Substitutions in a minibinder against a DUF7693 domain-containing protein

The starting design was a 73-residue minibinder that laid two helices against its target, a DUF7693 domain-containing protein.

Target sequence: MIEDGVNSLTAREVSQVLREAVFGRSHMRKTGPQRWDEMFVGLFVIDIEGWRITIFNDCDELDYCERCESPDGRVWCFDSGDRYGTDPIALLSTWEHGMLESLLRSL

Starting binder sequence: NNYSPPEEPARQAKIRWLIRKLIKYFRVVIKFKKELAEVEDPDGPEAKKLRRLISELLDVMVVFYKKLVAAQQ

Predicted structure:
């Protein structure tokens, strides 16, 4: 089966994976050499226990999720343009957003 | 926002969001170009960093422009 770019993950599933790391129930790692606070603008890839999540650093601010791939190959893509899609970062509370940004800076 | 707007209003909201991003990046590029013009050593590490950041911003602007074109189809 060829998996295409259609979203097979929901934004809520991705948001929950992020929350598990924020609350310390899972381990987040960066996958590239650059630190979040050294990057001004661009895509930052993290790994949360096999989940690959690409997050946009927008002029030193945590912004939106560009893409997520689950360990079993399901995908959420910002550009897939689903009729009712919502960005996983937008689903976080203000406190969760701030905690996630702090965690990203610590990697 | 946690709501899932209907298709056409959601598409228009995405278009407005993309336009706001592009305007923001244009302004940041202008700011960095002004800073670059004031750097004491034009071949020094600060000037090289500013040129790299400007180049990266322009690359991001191309990405968002392509997203904007796609959203308008």

All structures and binding effects described here were inferred by computation, not measured.

On binder helix 1, K21 formed salt bridges with target D58 and D63, and K24 with D58. Binder Y25 hydrogen-bonded to the same D58 and lay against target F56 and C59, while binder W17 rested on target Y64 and F78. Binder V28 and F32, together with L53 of helix 2, gathered around F40 in a target loop. Further along helix 2, L57, V60 and F64 covered target strand residues V41, F56 and Y64, and binder K67 paired with target E66 and D79. Each round was compared with the baseline, the best design up to that point.

Round 1. The E7Q variant's predicted affinity for the target was about the same as the baseline's. On binder helix 1, E7 had only grazed target R83, and the glutamine made no lasting contact, so the negative charge appeared to contribute little. The substitution was not kept.

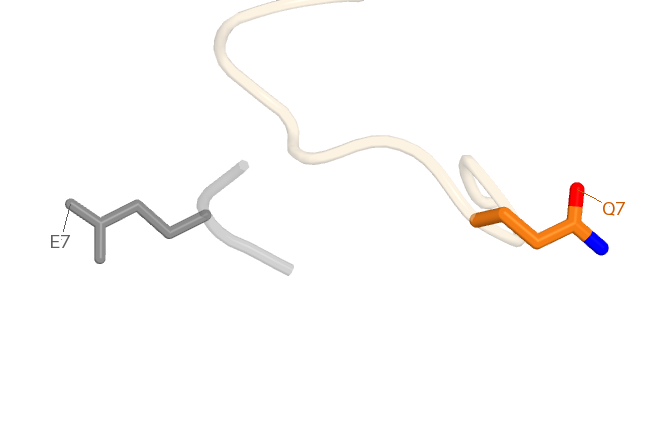
E7Q, with the old binder laid onto the new pose, the old side chain gray and the new one orange; target residues, blue in close-ups, are too distant to be drawn here. Here and below, any dashes link polar atoms that lie close in one sampled model; the text counts only contacts that most of the models share.

Round 2. After F32L, modelled binding of the target deteriorated. F32 on binder helix 1 had rested against target F40, a contact that leucine did not maintain. Binder K14 gained a hydrogen bond to the backbone of target F78, but this apparently did not make up for the lost pairing of two rings. F32 stayed.

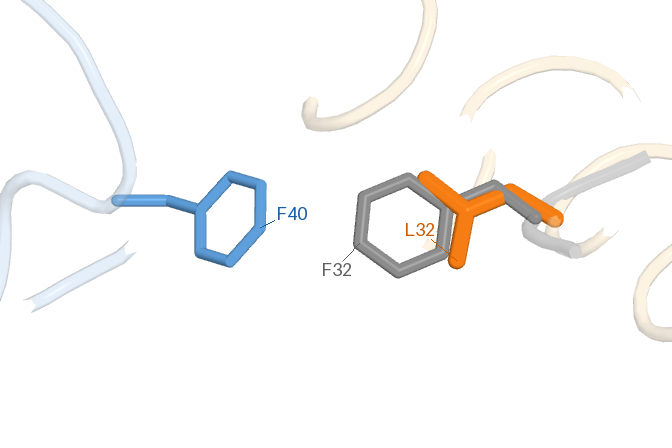
F32L, shown with target F40.

Round 3. Y3S kept computed affinity near the baseline level. The position lay in a binder loop, where neither tyrosine nor serine held a contact with the target, which probably explains why removing a large ring mattered so little. The baseline was unchanged.

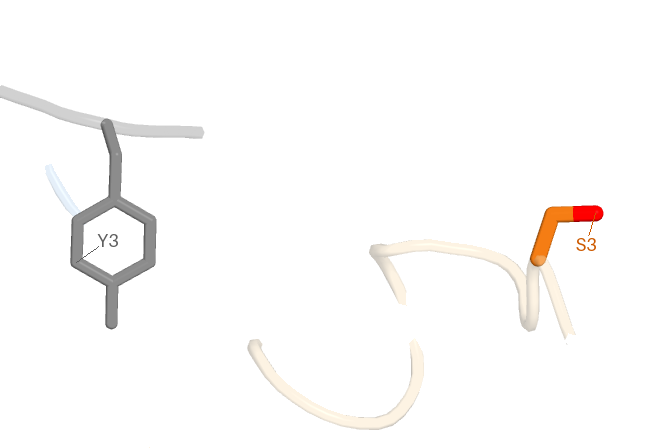
Y3S, with the old binder laid onto the new pose and no target residue near enough to draw.

Round 4. The N2D/K67E variant was predicted to engage the target about as strongly as the baseline did. Binder loop position 2 made no stable contact in either form. On helix 2, reversing the charge of K67 removed its salt bridges to target E66 and D79. The binder shifted: its V60 left target F56, while its A13 met target G81 and its K14 and W17 met target S80. These new contacts may have offset the losses. Neither substitution was kept.

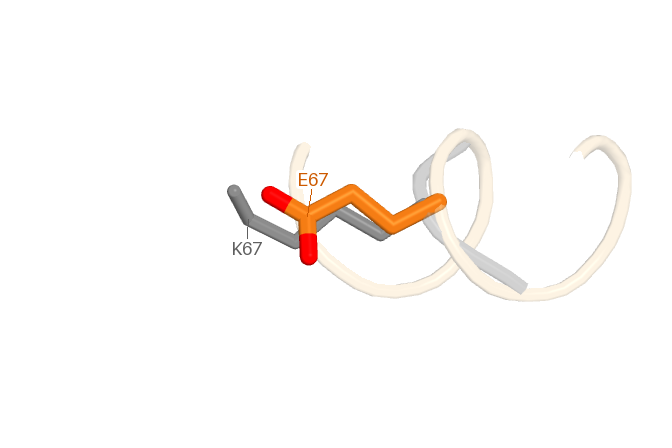
K67E, with the old binder superimposed on the new pose and no target residue within drawing range.

Round 5. Carrying N1E/K24E, the design was expected to be a far weaker binder than the baseline. Binder position 1 had no lasting target contact before or after. On helix 1, K24E removed the salt bridge to target D58 and the packing against C59, which binder Y25 also lost. A new hydrogen bond joined binder K14 to the backbone of target F78. Placing a carboxylate near D58 was the likelier cause of the decline, although K24E was not tested alone. The pair was discarded.

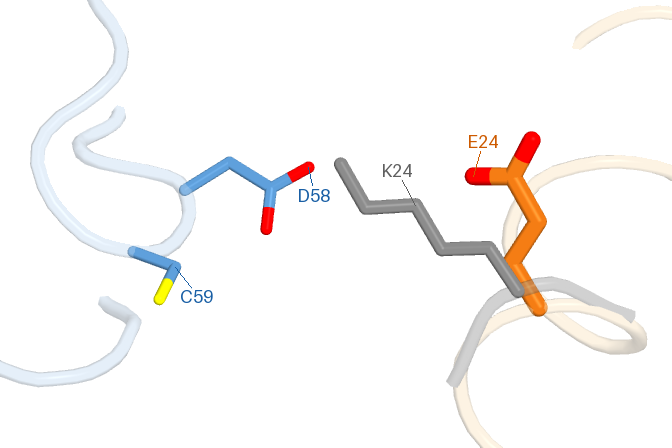
K24E, shown with target D58 and C59.

Round 6. The predicted effect of K14H was stronger binding. On binder helix 1, the lysine had only brushed target F78, D79 and G81. Histidine settled against target F78 and Y84, and binder R11 also came to rest on Y84. A compact side chain plausibly fitted these aromatic loop residues better than a long, charged one. K14H was carried into the baseline.

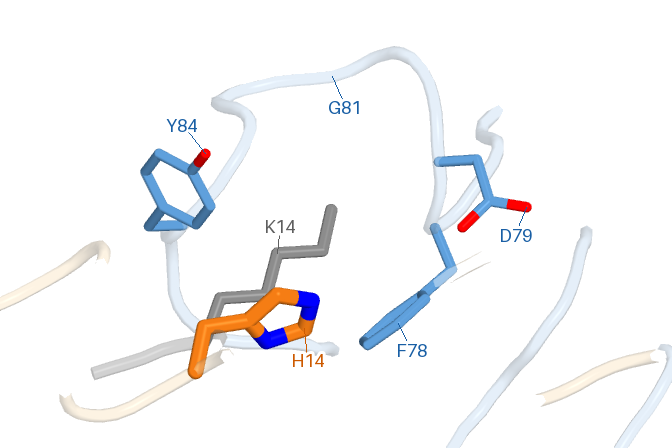
K14H, shown with target F78, D79, G81 and Y84.

Round 7. The L57Y variant's computed affinity was far lower than that of the baseline. L57 on binder helix 2 had lain against target V41. Tyrosine reached both V41 and F40, but binder F32 lost its own hold on F40. The larger ring may have crowded a site that the two helices shared, gaining one contact at a neighbour's expense. L57 was retained.

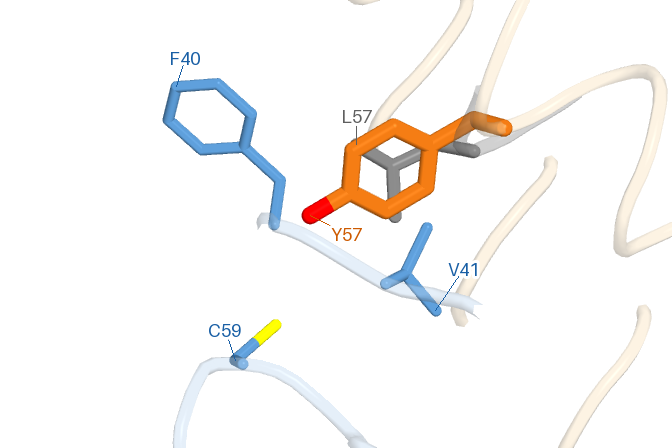
L57Y, shown with target F40, V41 and C59.

Round 8. After H14E/F32D, predicted binding deteriorated sharply. Binder H14 had contacted target F78 and Y84, and binder F32 target F40. The variant could not be placed reliably on the target, so its contacts were unknown. Carboxylates are generally poor partners for aromatic surfaces, particularly on an acidic target, but the two effects could not be separated. Both substitutions were dropped.

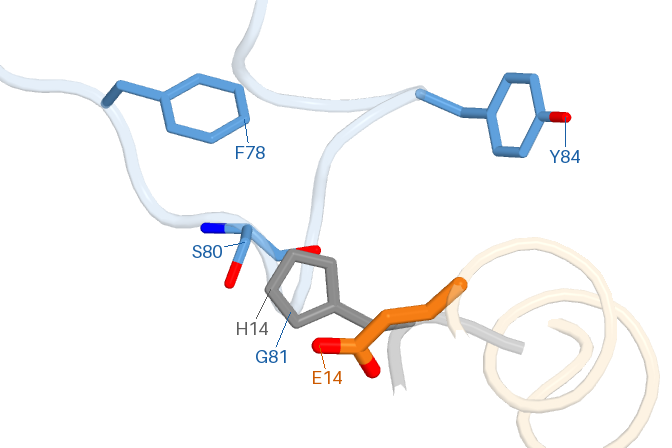
H14E, shown with target F78, S80, G81 and Y84.

Round 9. Relative to the baseline, F32L/L57K greatly lowered modelled affinity. Binder F32 and L57 had covered target F40 and V41, and no dependable binding arrangement emerged once they were replaced. F32L had already been unfavourable alone on the starting design, and a charged lysine facing the nonpolar V41 may have added to the cost. The baseline stood.

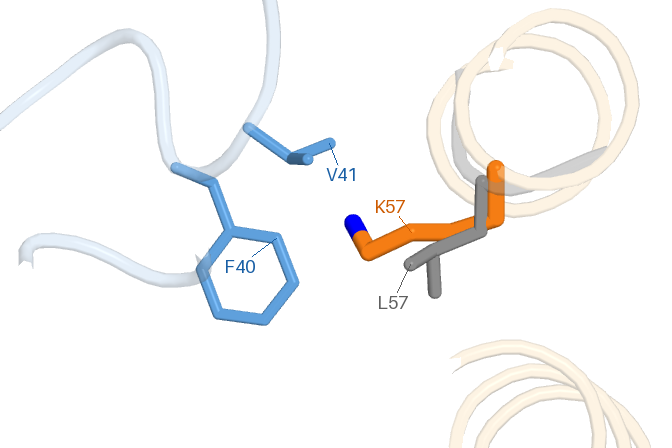
L57K, shown with target F40 and V41.

Round 10. The K21H variant was predicted to engage the target much less strongly than the baseline did. K21 on binder helix 1 had bridged target strand residues D58 and D63. Histidine hydrogen-bonded to both, but the salt bridges were gone and the binder moved. The paired aspartates seemed to need the reach and full positive charge that a shorter, mostly neutral histidine lacks. K21 stayed.

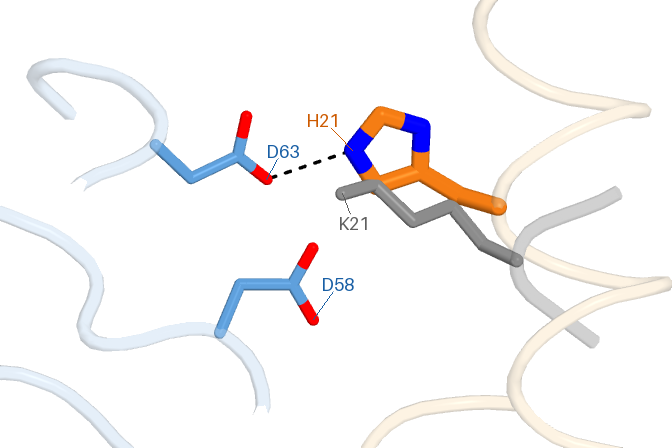
K21H, shown with target D58 and D63.

Round 11. Carrying H14L, the design was expected to bind about as well as the baseline. Leucine lay against target F78 and Y84 just as histidine had. This suggested that the gain at binder position 14 came from packing by a medium-sized, uncharged side chain and did not depend on the imidazole ring. H14 was retained.

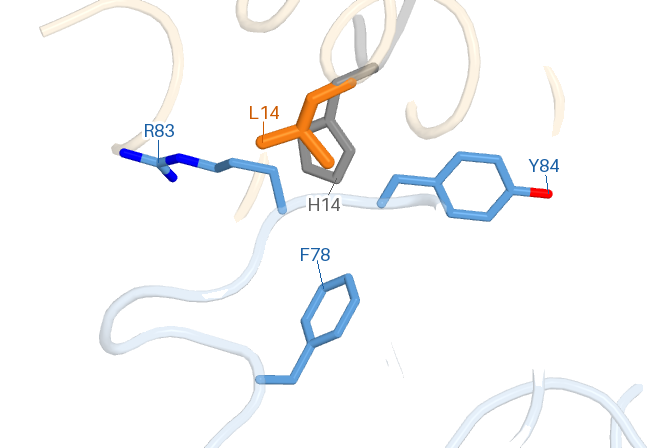
H14L, shown with target F78, R83 and Y84.

Round 12. The computed effect of R11V was that binding became neither appreciably stronger nor weaker. Arginine and valine at this position on binder helix 1 both leaned on target Y84. The contact therefore seemed to rely on hydrocarbon surface more than on charge. R11V was not adopted.

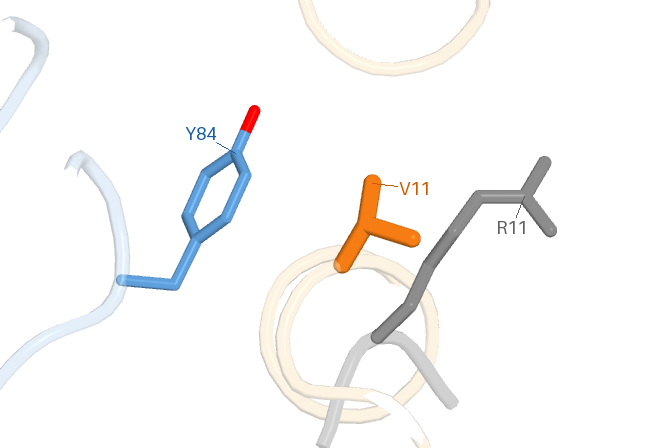
R11V, shown with target Y84.

Round 13. The V28L variant's predicted affinity was higher than the baseline's. Both residues touched target F40 from binder helix 1, and the new contacts appeared nearby: binder Y25 reached target V41, and binder E56 hydrogen-bonded to the backbone of target F40 and V41. The longer leucine may have seated this stretch of the target more snugly against both helices. V28L joined K14H in the baseline.

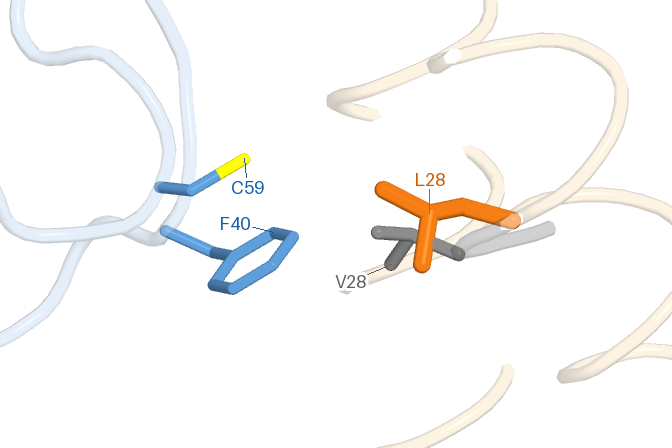
V28L, shown with target F40 and C59.

Round 14. After K24H/K67N, modelled binding deteriorated severely. Binder K24 had formed a salt bridge with target D58, and binder K67 with target E66 and D79. Without the two lysines, the binder's position on the target was uncertain. Loss of charge pairing at two acidic sites was a plausible cause. Rounds 4 and 5 hinted that position 24 mattered more, but neither isolated it. The pair was set aside.

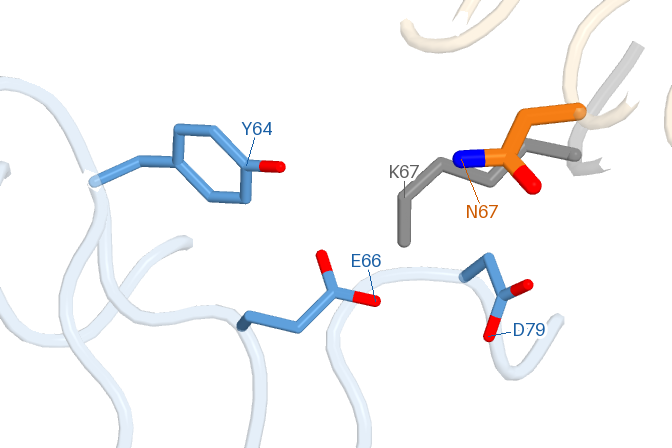
K67N, shown with target Y64, E66 and D79.

Round 15. Against the baseline, L53W/L57Y lowered predicted affinity. On binder helix 2, W53 kept the leucine's contact with target F40, while Y57 kept those with F40 and V41 and added a hydrogen bond to target D58. On binder helix 1, however, K21 lost its salt bridge to target D58, Y25 left target V41, and L28 left target F40. As in round 7, added bulk on one helix seemed to displace the other. Neither substitution was kept.

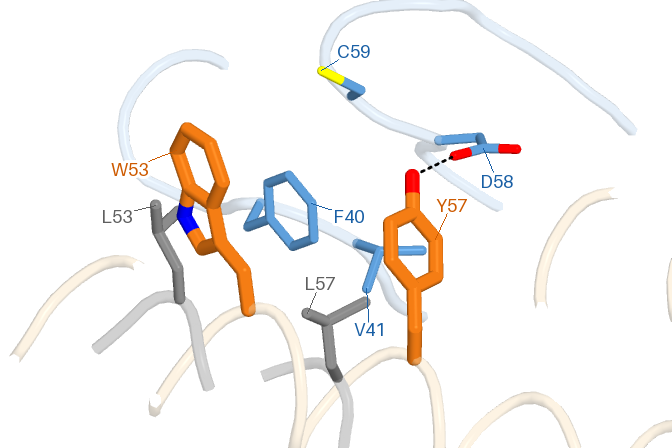
L53W/L57Y, shown with target F40, V41, D58 and C59.

Round 16. The E56L/V60Y variant was computed to engage the target about as strongly as the baseline did. On binder helix 2, E56L traded a contact with target M39 and hydrogen bonds to the F40 and V41 backbone for packing against V41. Binder Y60 kept the valine's contacts with target V41 and F56 and extended to G42. Binder K24 and Y25 gained contact with target C59, whereas binder Y25 and L57 left target V41 and binder K67 no longer packed against target D79. The gains and losses may have cancelled, and the baseline was unchanged.

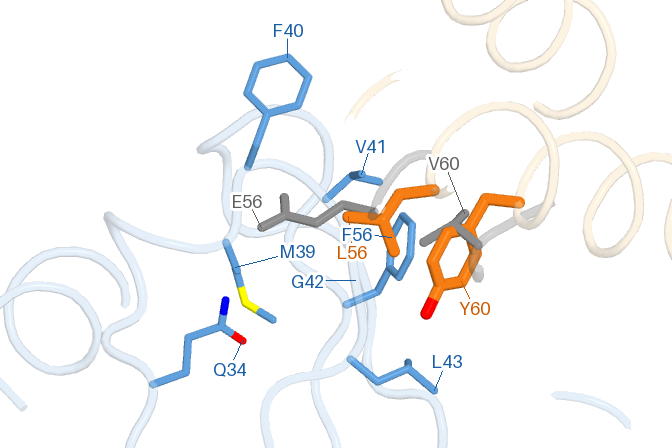
E56L/V60Y, shown with target Q34, M39, F40, V41, G42, L43 and F56.

Round 17. Carrying L53I/V63M, the design was predicted to be a stronger binder than the baseline. On binder helix 2, isoleucine at position 53 preserved the contact with target F40. Binder V63 had made no stable contact, whereas the longer, flexible methionine reached target strand residues L43 and F56. This added nonpolar packing offered a reasonable explanation, although neither substitution was tested alone. Both were carried forward.

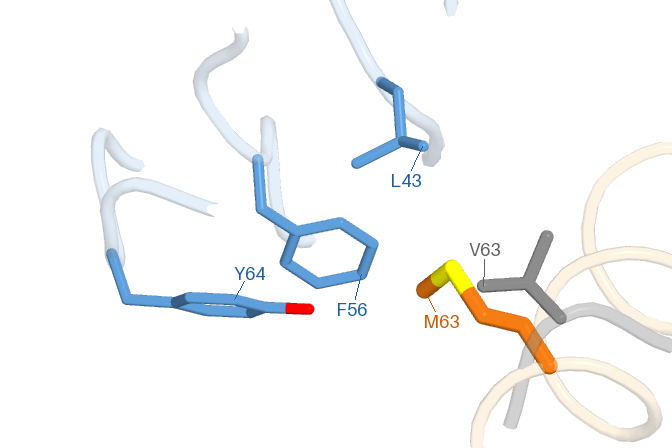
V63M, shown with target L43, F56 and Y64.

Round 18. The modelled effect of F32H was to leave binding about the same. Histidine on binder helix 1 kept the phenylalanine's contact with target F40, although binder E56 lost touch with target M39. Since leucine had lost the F40 contact in round 2, a flat ring appeared to matter more here than hydrophobicity alone. F32 was retained.

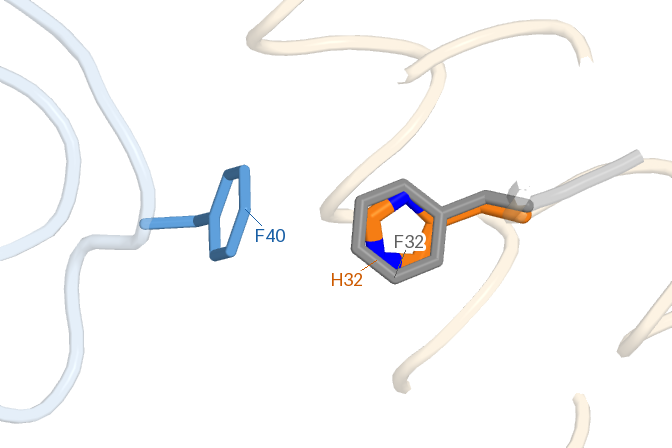
F32H, shown with target F40.

The best design of the series carried K14H/V28L/L53I/V63M. Its predicted binding ranked far above that of the starting design, and its interface was modelled with confidence.

Final binder sequence: NNYSPPEEPARQAHIRWLIRKLIKYFRLVIKFKKELAEVEDPDGPEAKKLRRIISELLDVMVMFYKKLVAAQQ

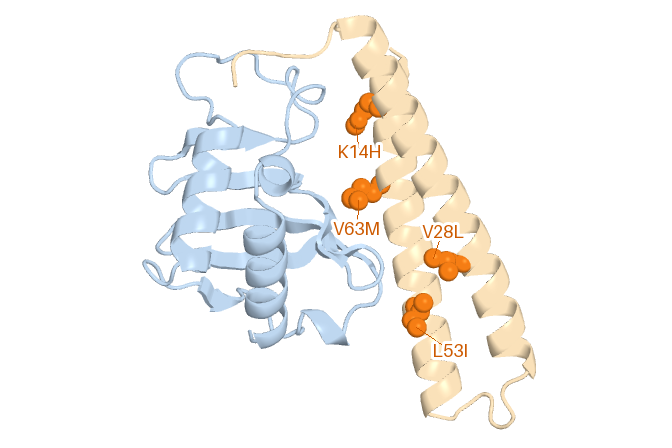
The whole final complex, with the target pale blue, the binder pale orange and the side chains that differ from the start as orange spheres.

Overall, the predictions favoured a binder that met the target's acidic residues with positive charge and its aromatic surfaces with closely fitted side chains. Lysine at binder position 21, facing target D58 and D63, had the clearest support among the charged residues, and paired substitutions pointed to lysine at 24 as well. The salt bridges of binder K67 appeared more negotiable, since one variant lost them and shifted with little predicted cost.

Around target F40 and V41, the predictions favoured leucine at binder positions 28 and 57 and a ring, phenylalanine or histidine, at 32. Isoleucine at 53 and methionine at 63 were favoured as a pair, the latter reaching target L43 and F56. Against target F78 and Y84, histidine or leucine suited binder position 14. Binder W17, Y25 and F64 contacted the target in both the starting and final designs but were never varied, while binder positions 3, 7 and 11 tolerated the substitutions tried.

The predictions argued against removing positive charge near target D58, introducing charged residues against target F40 and V41, and enlarging binder position 57 to tyrosine, which added contacts of its own while its neighbours lost theirs.